Changing an antibody Fv against a bacterial histidine kinase

The target was a bacterial histidine kinase, possibly a single domain of it: MNILLVDDEKKFASMLAKRLKLRGIKVDYFFDANTAIQRVENCKNYDVAVLDVKMPGMGGIELRRKLSSIDPRMKFIFLTGHGSKNDYKTGISEASYYLPKPLKINDLIETLYVVAPQNEENKNNF

The starting Fv, numbered sequentially along its heavy (H:) and light (L:) chains: VH: EVQLLESGGGLVQPGGSLRLSCAASGFTISSFHMGWVRQAPGKGLEWVSSISFLLGRAYYADSVKGRFTISRDNSKNTLYLQMNSLRAEDTAVYYCAKYITGFVPDNDEYWGQGTLVTVSS VL: DIQMTQSPSSLSASVGDRVTITCRASQYVLDDLNWYQQKPGKAPKLLIYSATSLESGVPSRFSGSGSGTDFTLTISSLQPEDFATYYCQQDELPNSTFGQGTKVEIK

A model of the two together, with the target as the first chain:
Amino acid sequence: MNILLVDDEKKFASMLAKRLKLRGIKVDYFFDANTAIQRVENCKNYDVAVLDVKMPGMGGIELRRKLSSIDPRMKFIFLTGHGSKNDYKTGISEASYYLPKPLKINDLIETLYVVAPQNEENKNNF
Amino acid sequence: EVQLLESGGGLVQPGGSLRLSCAASGFTISSFHMGWVRQAPGKGLEWVSSISFLLGRAYYADSVKGRFTISRDNSKNTLYLQMNSLRAEDTAVYYCAKYITGFVPDNDEYWGQGTLVTVSS
Amino acid sequence: DIQMTQSPSSLSASVGDRVTITCRASQYVLDDLNWYQQKPGKAPKLLIYSATSLESGVPSRFSGSGSGTDFTLTISSLQPEDFATYYCQQDELPNSTFGQGTKVEIK
Repeated sequence: MNILLVDDEKKFASMLAKRLKLRGIKVDYFFDANTAIQRVENCKNYDVAVLDVKMPGMGGIELRRKLSSIDPRMKFIFLTGHGSKNDYKTGISEASYYLPKPLKINDLIETLYVVAPQNEENKNNF
Repeated sequence: EVQLLESGGGLVQPGGSLRLSCAASGFTISSFHMGWVRQAPGKGLEWVSSISFLLGRAYYADSVKGRFTISRDNSKNTLYLQMNSLRAEDTAVYYCAKYITGFVPDNDEYWGQGTLVTVSS
Repeated sequence: DIQMTQSPSSLSASVGDRVTITCRASQYVLDDLNWYQQKPGKAPKLLIYSATSLESGVPSRFSGSGSGTDFTLTISSLQPEDFATYYCQQDELPNSTFGQGTKVEIK
């Protein structure tokens, strides 16, 4: 599973990428939308993009539109700032792929294995 | 109102088996990460096992791997812990817990009252 | 596997004191760090989740801070009902681990 991670919080992005790599998940991470777009335009394929919604310049929602136009098969998970519990939904029950910040990595790992296109039953022990 | 009610604890000899149950009400157990945490008399908390909310994947502490099995019955809204090859060091109060999971409304953490397991010859 | 070490193992303090409990992880931990309070004969109660987030119904005198390997629970003004044992937990599967606990006694 190849993951694109885009989040302007540099320490968070690098630490999350490190934890995913320790689990055998391949991750490229970027701190802004434009560098992520350039990577995908240069023929790098990703199964899932994990996008921070709130970023300087281009946010995650607009970034998703641009990435989907390049690769329509890419799946998306959004990381969004904390609002009330009623403001957000998980992807499984409402066809939505949003997770709260601060991120619980167990939620992300579970969601990644659900949305990844080639990997419904092929999750190994953690 | 969310409730977790553990049962099935008791006295058992070393090498014996016991099945703990955690009856849940006020929420659907398959919507949340669930788990078991134990506390030996006079000791700290020790994580035992968890089951993930979407895929139902089971995770175990090294101290119980191969001997304990976590499972759930969604039709009964009940979490189980099958404990085999019990040892004296498994003596503890066993708590069932519902963890904060994703963005589900009313997503607070809840614990049961605990059930005592005593492994003694 | 991640080991969690709490300091101190116990402490005594007066009502109104600022109390600080630390938790050190043996390797990097993301924001999956929780703090629990446990009173004698009771189940643990979650105070802080995701390192800094206050659980519903928990008084604002409790706060969590830190990231990576070093985390802190602070009680800004200790109250009589705060005597208890406190535990940190890292909750990154496949291995969740608790610290050994810190007993807070009120003089």

All structures and binding effects here were computed, and none should be read as an experimental finding.

Round 1 made the changes L:Asp32Tyr and L:Asp91Lys. L:Asp32 had rested against the target's Lys104 and Ile105 and hydrogen-bonded to the Ile105 backbone, while the backbone of L:Asp91 bonded to Asn106. The variant was predicted to engage the target far less strongly than the starting design, which remained the template. No reliable bound structure emerged, though removing two negative charges and adding a positive one near Lys104 may have been unfavorable.

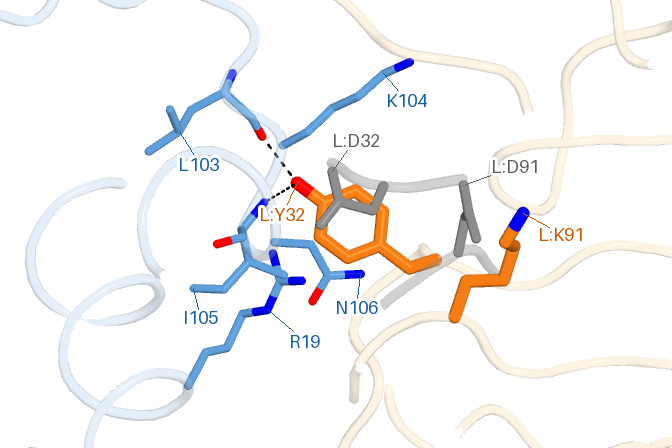
L:Asp32Tyr and L:Asp91Lys near the target's Lys104, Ile105 and Asn106, with old side chains in gray, new ones in orange and target residues in blue. Dashes in these pictures mark polar contacts in a single prediction; only those that persist from model to model count as bonds in the text.

Round 2 tried H:Gly102Ser in CDR-H3 and L:Leu93Phe in CDR-L3. The glycine had made a backbone hydrogen bond to the target's Asp107, and the leucine had made backbone bonds to Arg23 and Asn106 while leaning on Asn106. The pair left the predicted hold tighter and joined the template. The serine kept the backbone bond, added another bond to Asp107, and nestled against that residue and Pro100. The phenylalanine repeated the leucine's contacts, so the serine's hydroxyl was the likelier contributor, although it was never tested alone.

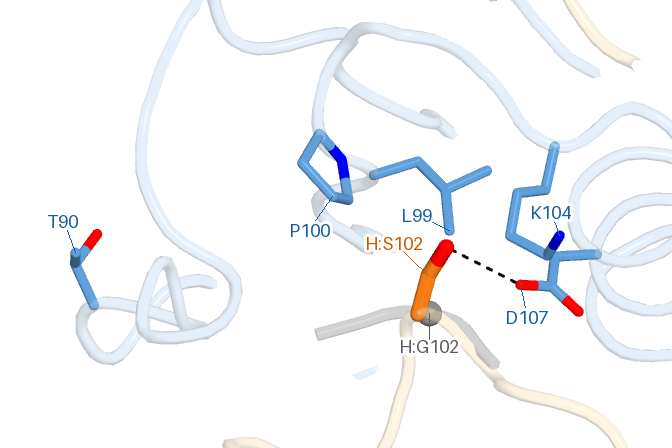
H:Gly102Ser with the target's Pro100, Lys104 and Asp107.

Round 3 combined H:Phe53Val in CDR-H2 with L:Leu30Phe in CDR-L1. H:Phe53 had lain against the target's Glu110, and L:Leu30 against Met15 and Leu16. With both changes in place, predicted binding rose, and they were carried forward. The valine made a backbone hydrogen bond to Glu110, while the new phenylalanine extended the leucine's reach to Phe12, Arg19 and Ile105. A broader ring plausibly covered this largely hydrophobic patch better.

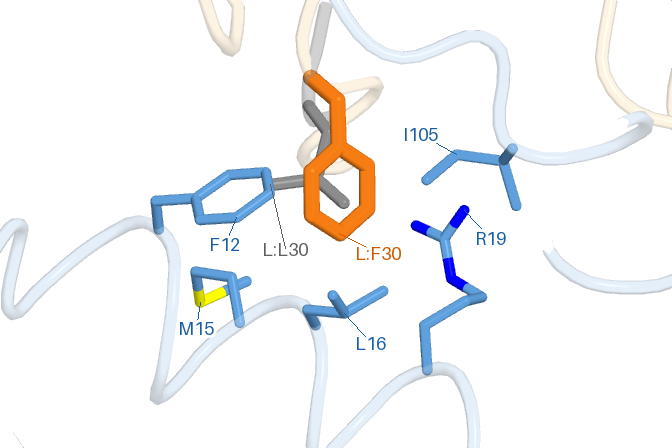
L:Leu30Phe among the target's Phe12, Met15, Leu16, Arg19 and Ile105.

Round 4 introduced H:Ser52Arg and L:Glu92Gln. The serine had touched and hydrogen-bonded to the target's Glu110, and the glutamate had formed salt bridges with Arg19 and Arg23. By the prediction, these changes made the binder far inferior to the template, and they were dropped. The complex could not be modelled with confidence. Neutral glutamine cannot form salt bridges, and arginine may have been too long for the serine's space, so either could have been responsible.

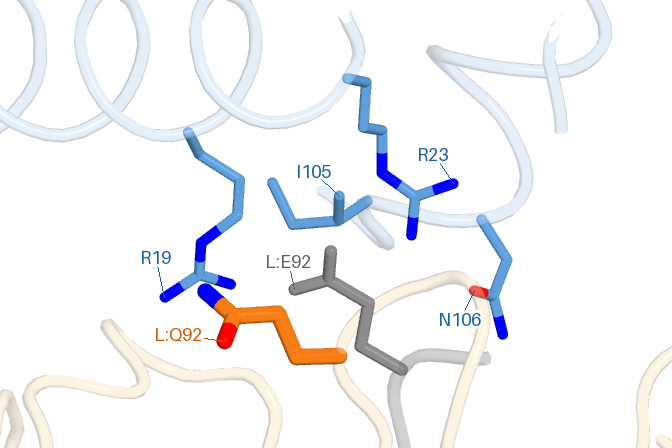
L:Glu92Gln, laid onto the template's pose, beside the target's Arg19 and Arg23.

Round 5 brought H:His33Thr, H:Ser52Thr, L:Ser53Tyr and L:Pro94Tyr. H:His33 had bonded to the target's Asp107 and touched Glu110, and H:Ser52 had bonded to Glu110. L:Ser53 had lacked a lasting contact, and L:Pro94 had only grazed Arg23. The modelled binder held the target more firmly and became the template. H:Thr33 gave up the histidine's contacts, but H:Thr52 preserved the Glu110 bond. L:Tyr53 reached His82 and Pro102, and L:Tyr94 settled against Asn106. The two rings probably helped by spanning gaps that the shorter residues had left open.

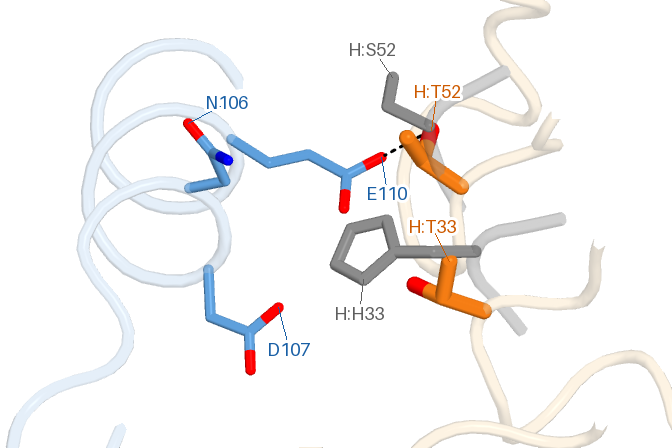
H:Ser52Thr and H:His33Thr near the target's Asn106, Asp107 and Glu110.

Round 6 tested H:Phe32Tyr, H:Ile100Leu and L:Asn95Pro. Of the old residues, only H:Ile100 had met the target, brushing Lys104. Predicted affinity went up, and all three changes were kept. The leucine also just brushed Lys104, and the other two still made no stable contact, so the contacts did not explain the gain.

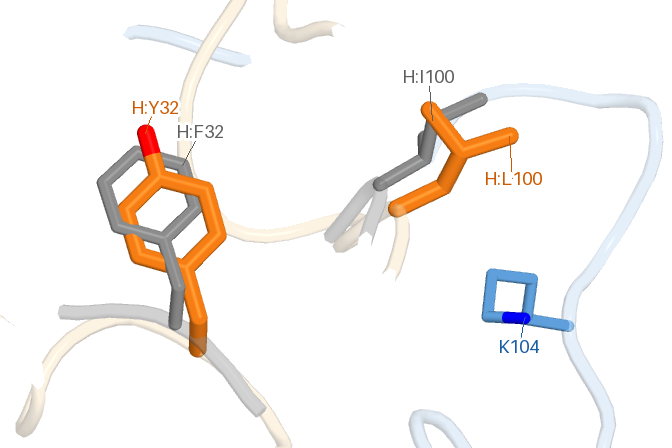
H:Ile100Leu and H:Phe32Tyr, shown with the target's Lys104.

Round 7 paired H:Arg57Pro in CDR-H2 with L:Ser50Gly in CDR-L2. The arginine had hydrogen-bonded to the backbone of the target's Asn122, and the serine had sat against Pro102. This variant was predicted to engage the target much less strongly than the template and was set aside. The proline only skimmed Glu110, and the glycine lost touch with the target. Both lost contacts may have mattered, and proline could also have strained its loop.

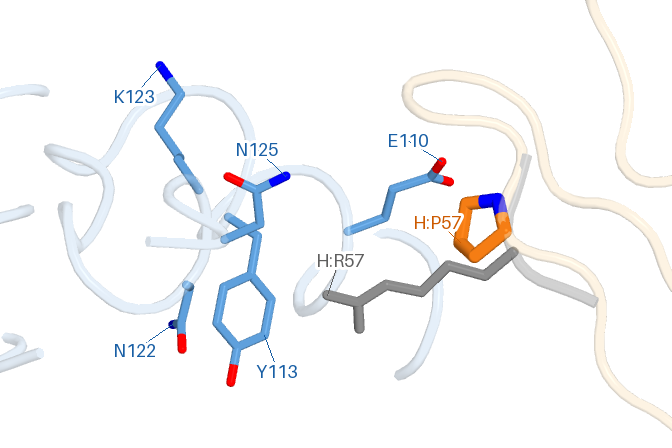
H:Arg57Pro with the target's Glu110, Asn122 and Lys123.

Round 8 made the changes H:Gly56Ile, L:Tyr53Val, L:Asp91Thr and L:Glu92Pro. H:Gly56 had lightly touched the target's Glu110, as L:Asp91 had Lys104 and Asn106. L:Tyr53 had covered His82 and Pro102, and L:Glu92 had paired with Arg19 and Arg23. The set left the predicted hold far looser, so the template stood. There was no trustworthy structure to inspect. As in round 4, the charge facing the two arginines was gone, making it a suspect, though the other changes could have contributed.

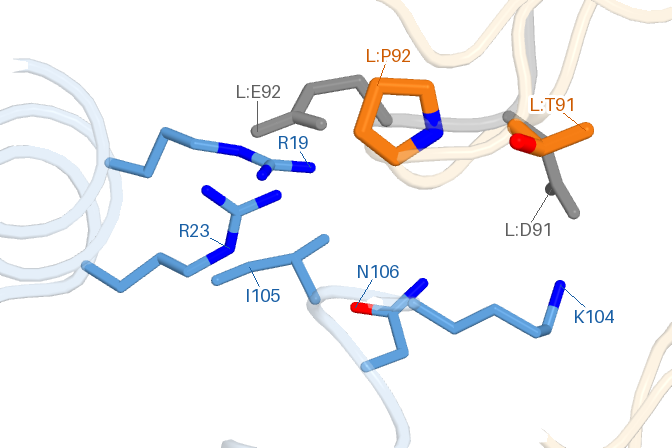
L:Glu92Pro and L:Asp91Thr, laid onto the template's pose, near the target's Arg19, Arg23, Lys104 and Asn106.

Round 9 tried H:Leu55Arg, H:Phe103Gln and L:Phe30Val. H:Leu55 had pressed against the target's Glu110, Tyr113 and Val114, and H:Phe103 against Thr90, Tyr97, Leu99 and Asp107. L:Phe30 by then lay across Met15, Lys18, Arg19 and Leu22. With these changes, predicted binding fell steeply, and none was kept. The arginine gained salt bridges to Glu110 and Glu121 but left Val114. The glutamine traded the ring's packing for hydrogen bonds to Thr111 and the Asp107 backbone, and the valine reached only Met15 and Arg19. The new polar bonds apparently could not repay the lost hydrophobic contact.

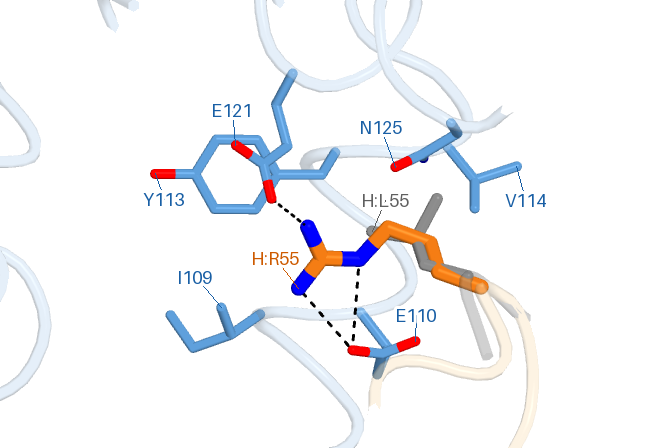
H:Leu55Arg beside the target's Glu110, Tyr113, Val114 and Glu121.

Round 10 combined H:Leu55Ile, H:Ser102Gly, H:Asp106Tyr and L:Ser50Leu. H:Leu55 had contacted the target's Glu110, Tyr113 and Val114, and H:Ser102 had contacted Pro100 and Asp107. H:Asp106 had formed a salt bridge with Lys85, and L:Ser50 had touched Pro102. The computed result was a binder far inferior to the template, and it was discarded. L:Leu50 still met Pro102, but the isoleucine lost Glu110, the glycine kept only its backbone bond to Asp107, and the tyrosine merely grazed His82 and Gly83. Weakening three heavy-chain attachments at once probably outweighed the salt bridges gained elsewhere.

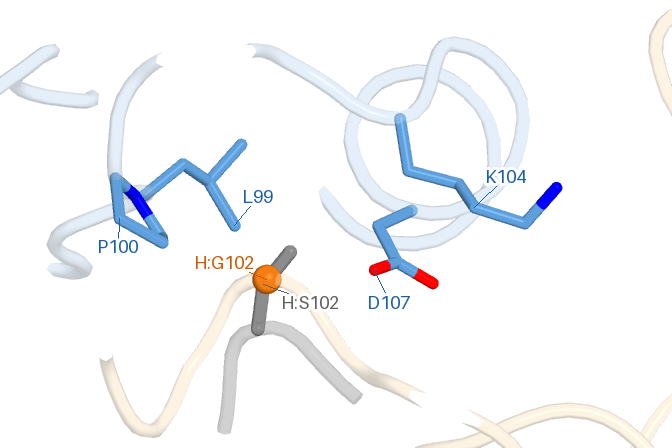
H:Ser102Gly with the target's Pro100, Lys104 and Asp107.

Round 11 introduced H:Tyr59Leu and H:Phe103Tyr. H:Tyr59 had made no persistent contact, while H:Phe103 had lain against the target's Thr90, Tyr97, Leu99 and Asp107. The binder was predicted to hold the target about as firmly, and the template was retained. The leucine likewise stayed clear. The new tyrosine lost Thr90 but kept the other contacts and bonded to Thr111 and the Asp107 backbone. Glutamine had made those same bonds in round 9, suggesting that the ring mattered more than the bonds.

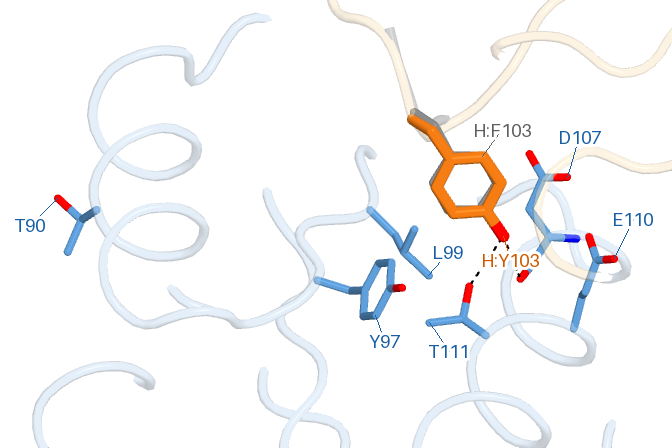
H:Phe103Tyr among the target's Thr90, Tyr97, Leu99, Asp107 and Thr111.

Round 12 tested H:Tyr59Ile, H:Ser102Glu and the framework change L:Tyr49Ser. H:Tyr59 had stood apart from the target, H:Ser102 had touched Pro100 and bonded to Asp107, and L:Tyr49 had rested on Pro102. Predicted affinity went down sharply, and the changes were dropped. Neither H:Ile59 nor L:Ser49 made a lasting contact. The glutamate gained a bond to the Lys104 backbone but placed a negative charge next to Asp107. That repulsion and the reduced cover over Pro102 were both plausible causes.

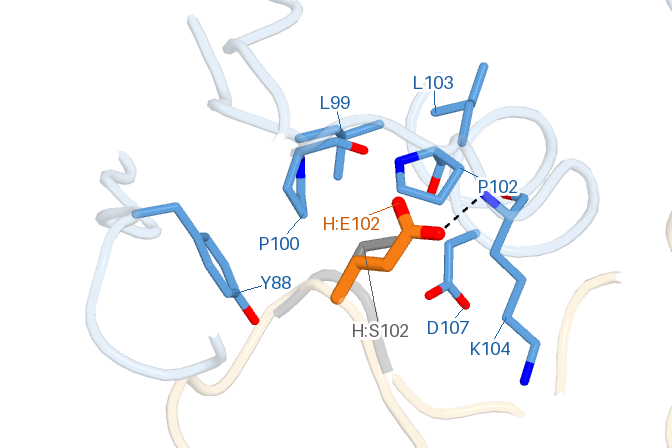
H:Ser102Glu near the target's Pro100, Leu103, Lys104 and Asp107.

Round 13 changed CDR-L1 with L:Tyr28Arg and L:Phe30Tyr. L:Tyr28 had only skimmed the target's Met15, whereas L:Phe30 had covered Met15, Lys18, Arg19 and Leu22. The variant was expected to engage the target far less strongly than the template and was not adopted. With no dependable structure, the cause stayed uncertain. The arginine may have been repelled by Lys18 and Arg19, or the added hydroxyl may have fitted poorly.

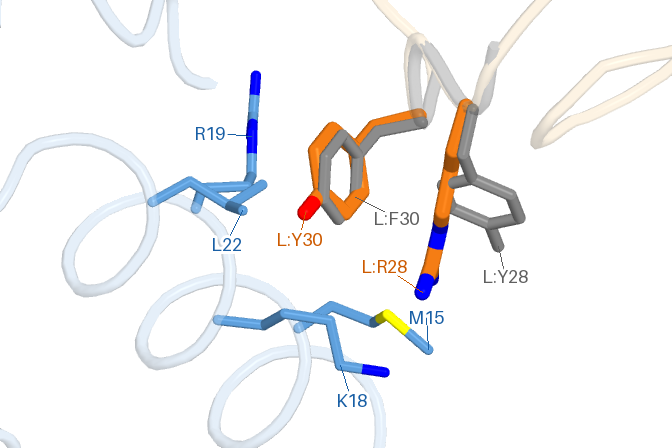
L:Phe30Tyr and L:Tyr28Arg, laid onto the template's pose, with the target's Met15, Lys18, Arg19 and Leu22.

Round 14 paired H:Leu55Val with L:Tyr53Ser. The leucine had spanned the target's Glu110, Tyr113 and Val114, and the tyrosine had covered His82 and Pro102. The changes left the predicted hold much looser and were not kept. The valine retained only Glu110, the serine fell out of contact, and L:Tyr49 and L:Ser50 also lost Pro102. Both replacements were probably too short to reach the surfaces their predecessors had covered.

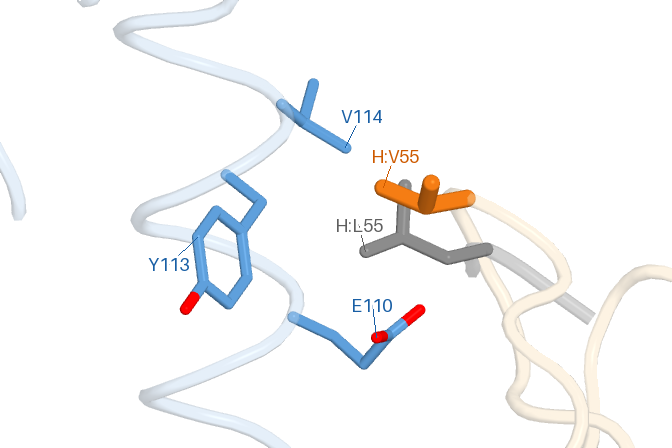
H:Leu55Val beside the target's Glu110, Tyr113 and Val114.

The best design was the template from round 6, which carried the changes of rounds 2, 3, 5 and 6. It had a confidently modelled interface and was predicted to bind far better than the start.

Its sequence was: VH: EVQLLESGGGLVQPGGSLRLSCAASGFTISSYTMGWVRQAPGKGLEWVSSITVLLGRAYYADSVKGRFTISRDNSKNTLYLQMNSLRAEDTAVYYCAKYLTSFVPDNDEYWGQGTLVTVSS VL: DIQMTQSPSSLSASVGDRVTITCRASQYVFDDLNWYQQKPGKAPKLLIYSATYLESGVPSRFSGSGSGTDFTLTISSLQPEDFATYYCQQDEFYPSTFGQGTKVEIK

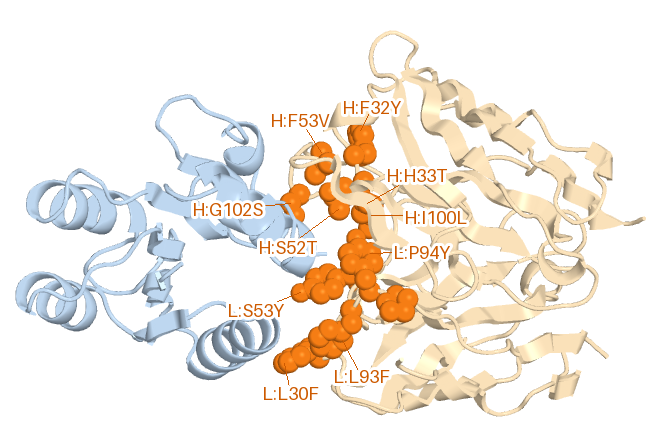
The whole final complex, with the target in pale blue, the binder in pale orange and side chains that differ from the start as orange spheres.

Every round changed several residues, so the lessons for single positions remained inferences. The predictions favored hydrophobic cover at several places on the target: phenylalanine at L:30 over Met15 and Leu22, phenylalanine or tyrosine at H:103 against Tyr97 and Leu99, leucine at H:55 against Tyr113 and Val114, and tyrosines at L:49 and L:53 around Pro102. Among polar contacts, they favored small hydroxyl side chains at H:52 and H:102 for the target's Glu110 and Asp107, acids at L:92 for Arg19 and Arg23 and at H:106 for Lys85, and arginine at H:57 for the Asn122 backbone. They argued against shrinking the hydrophobic residues or trading them for polar ones, removing the charge at L:92, putting an acid beside the target's Asp107, and adding positive charge near its Lys18, Arg19 or Lys104.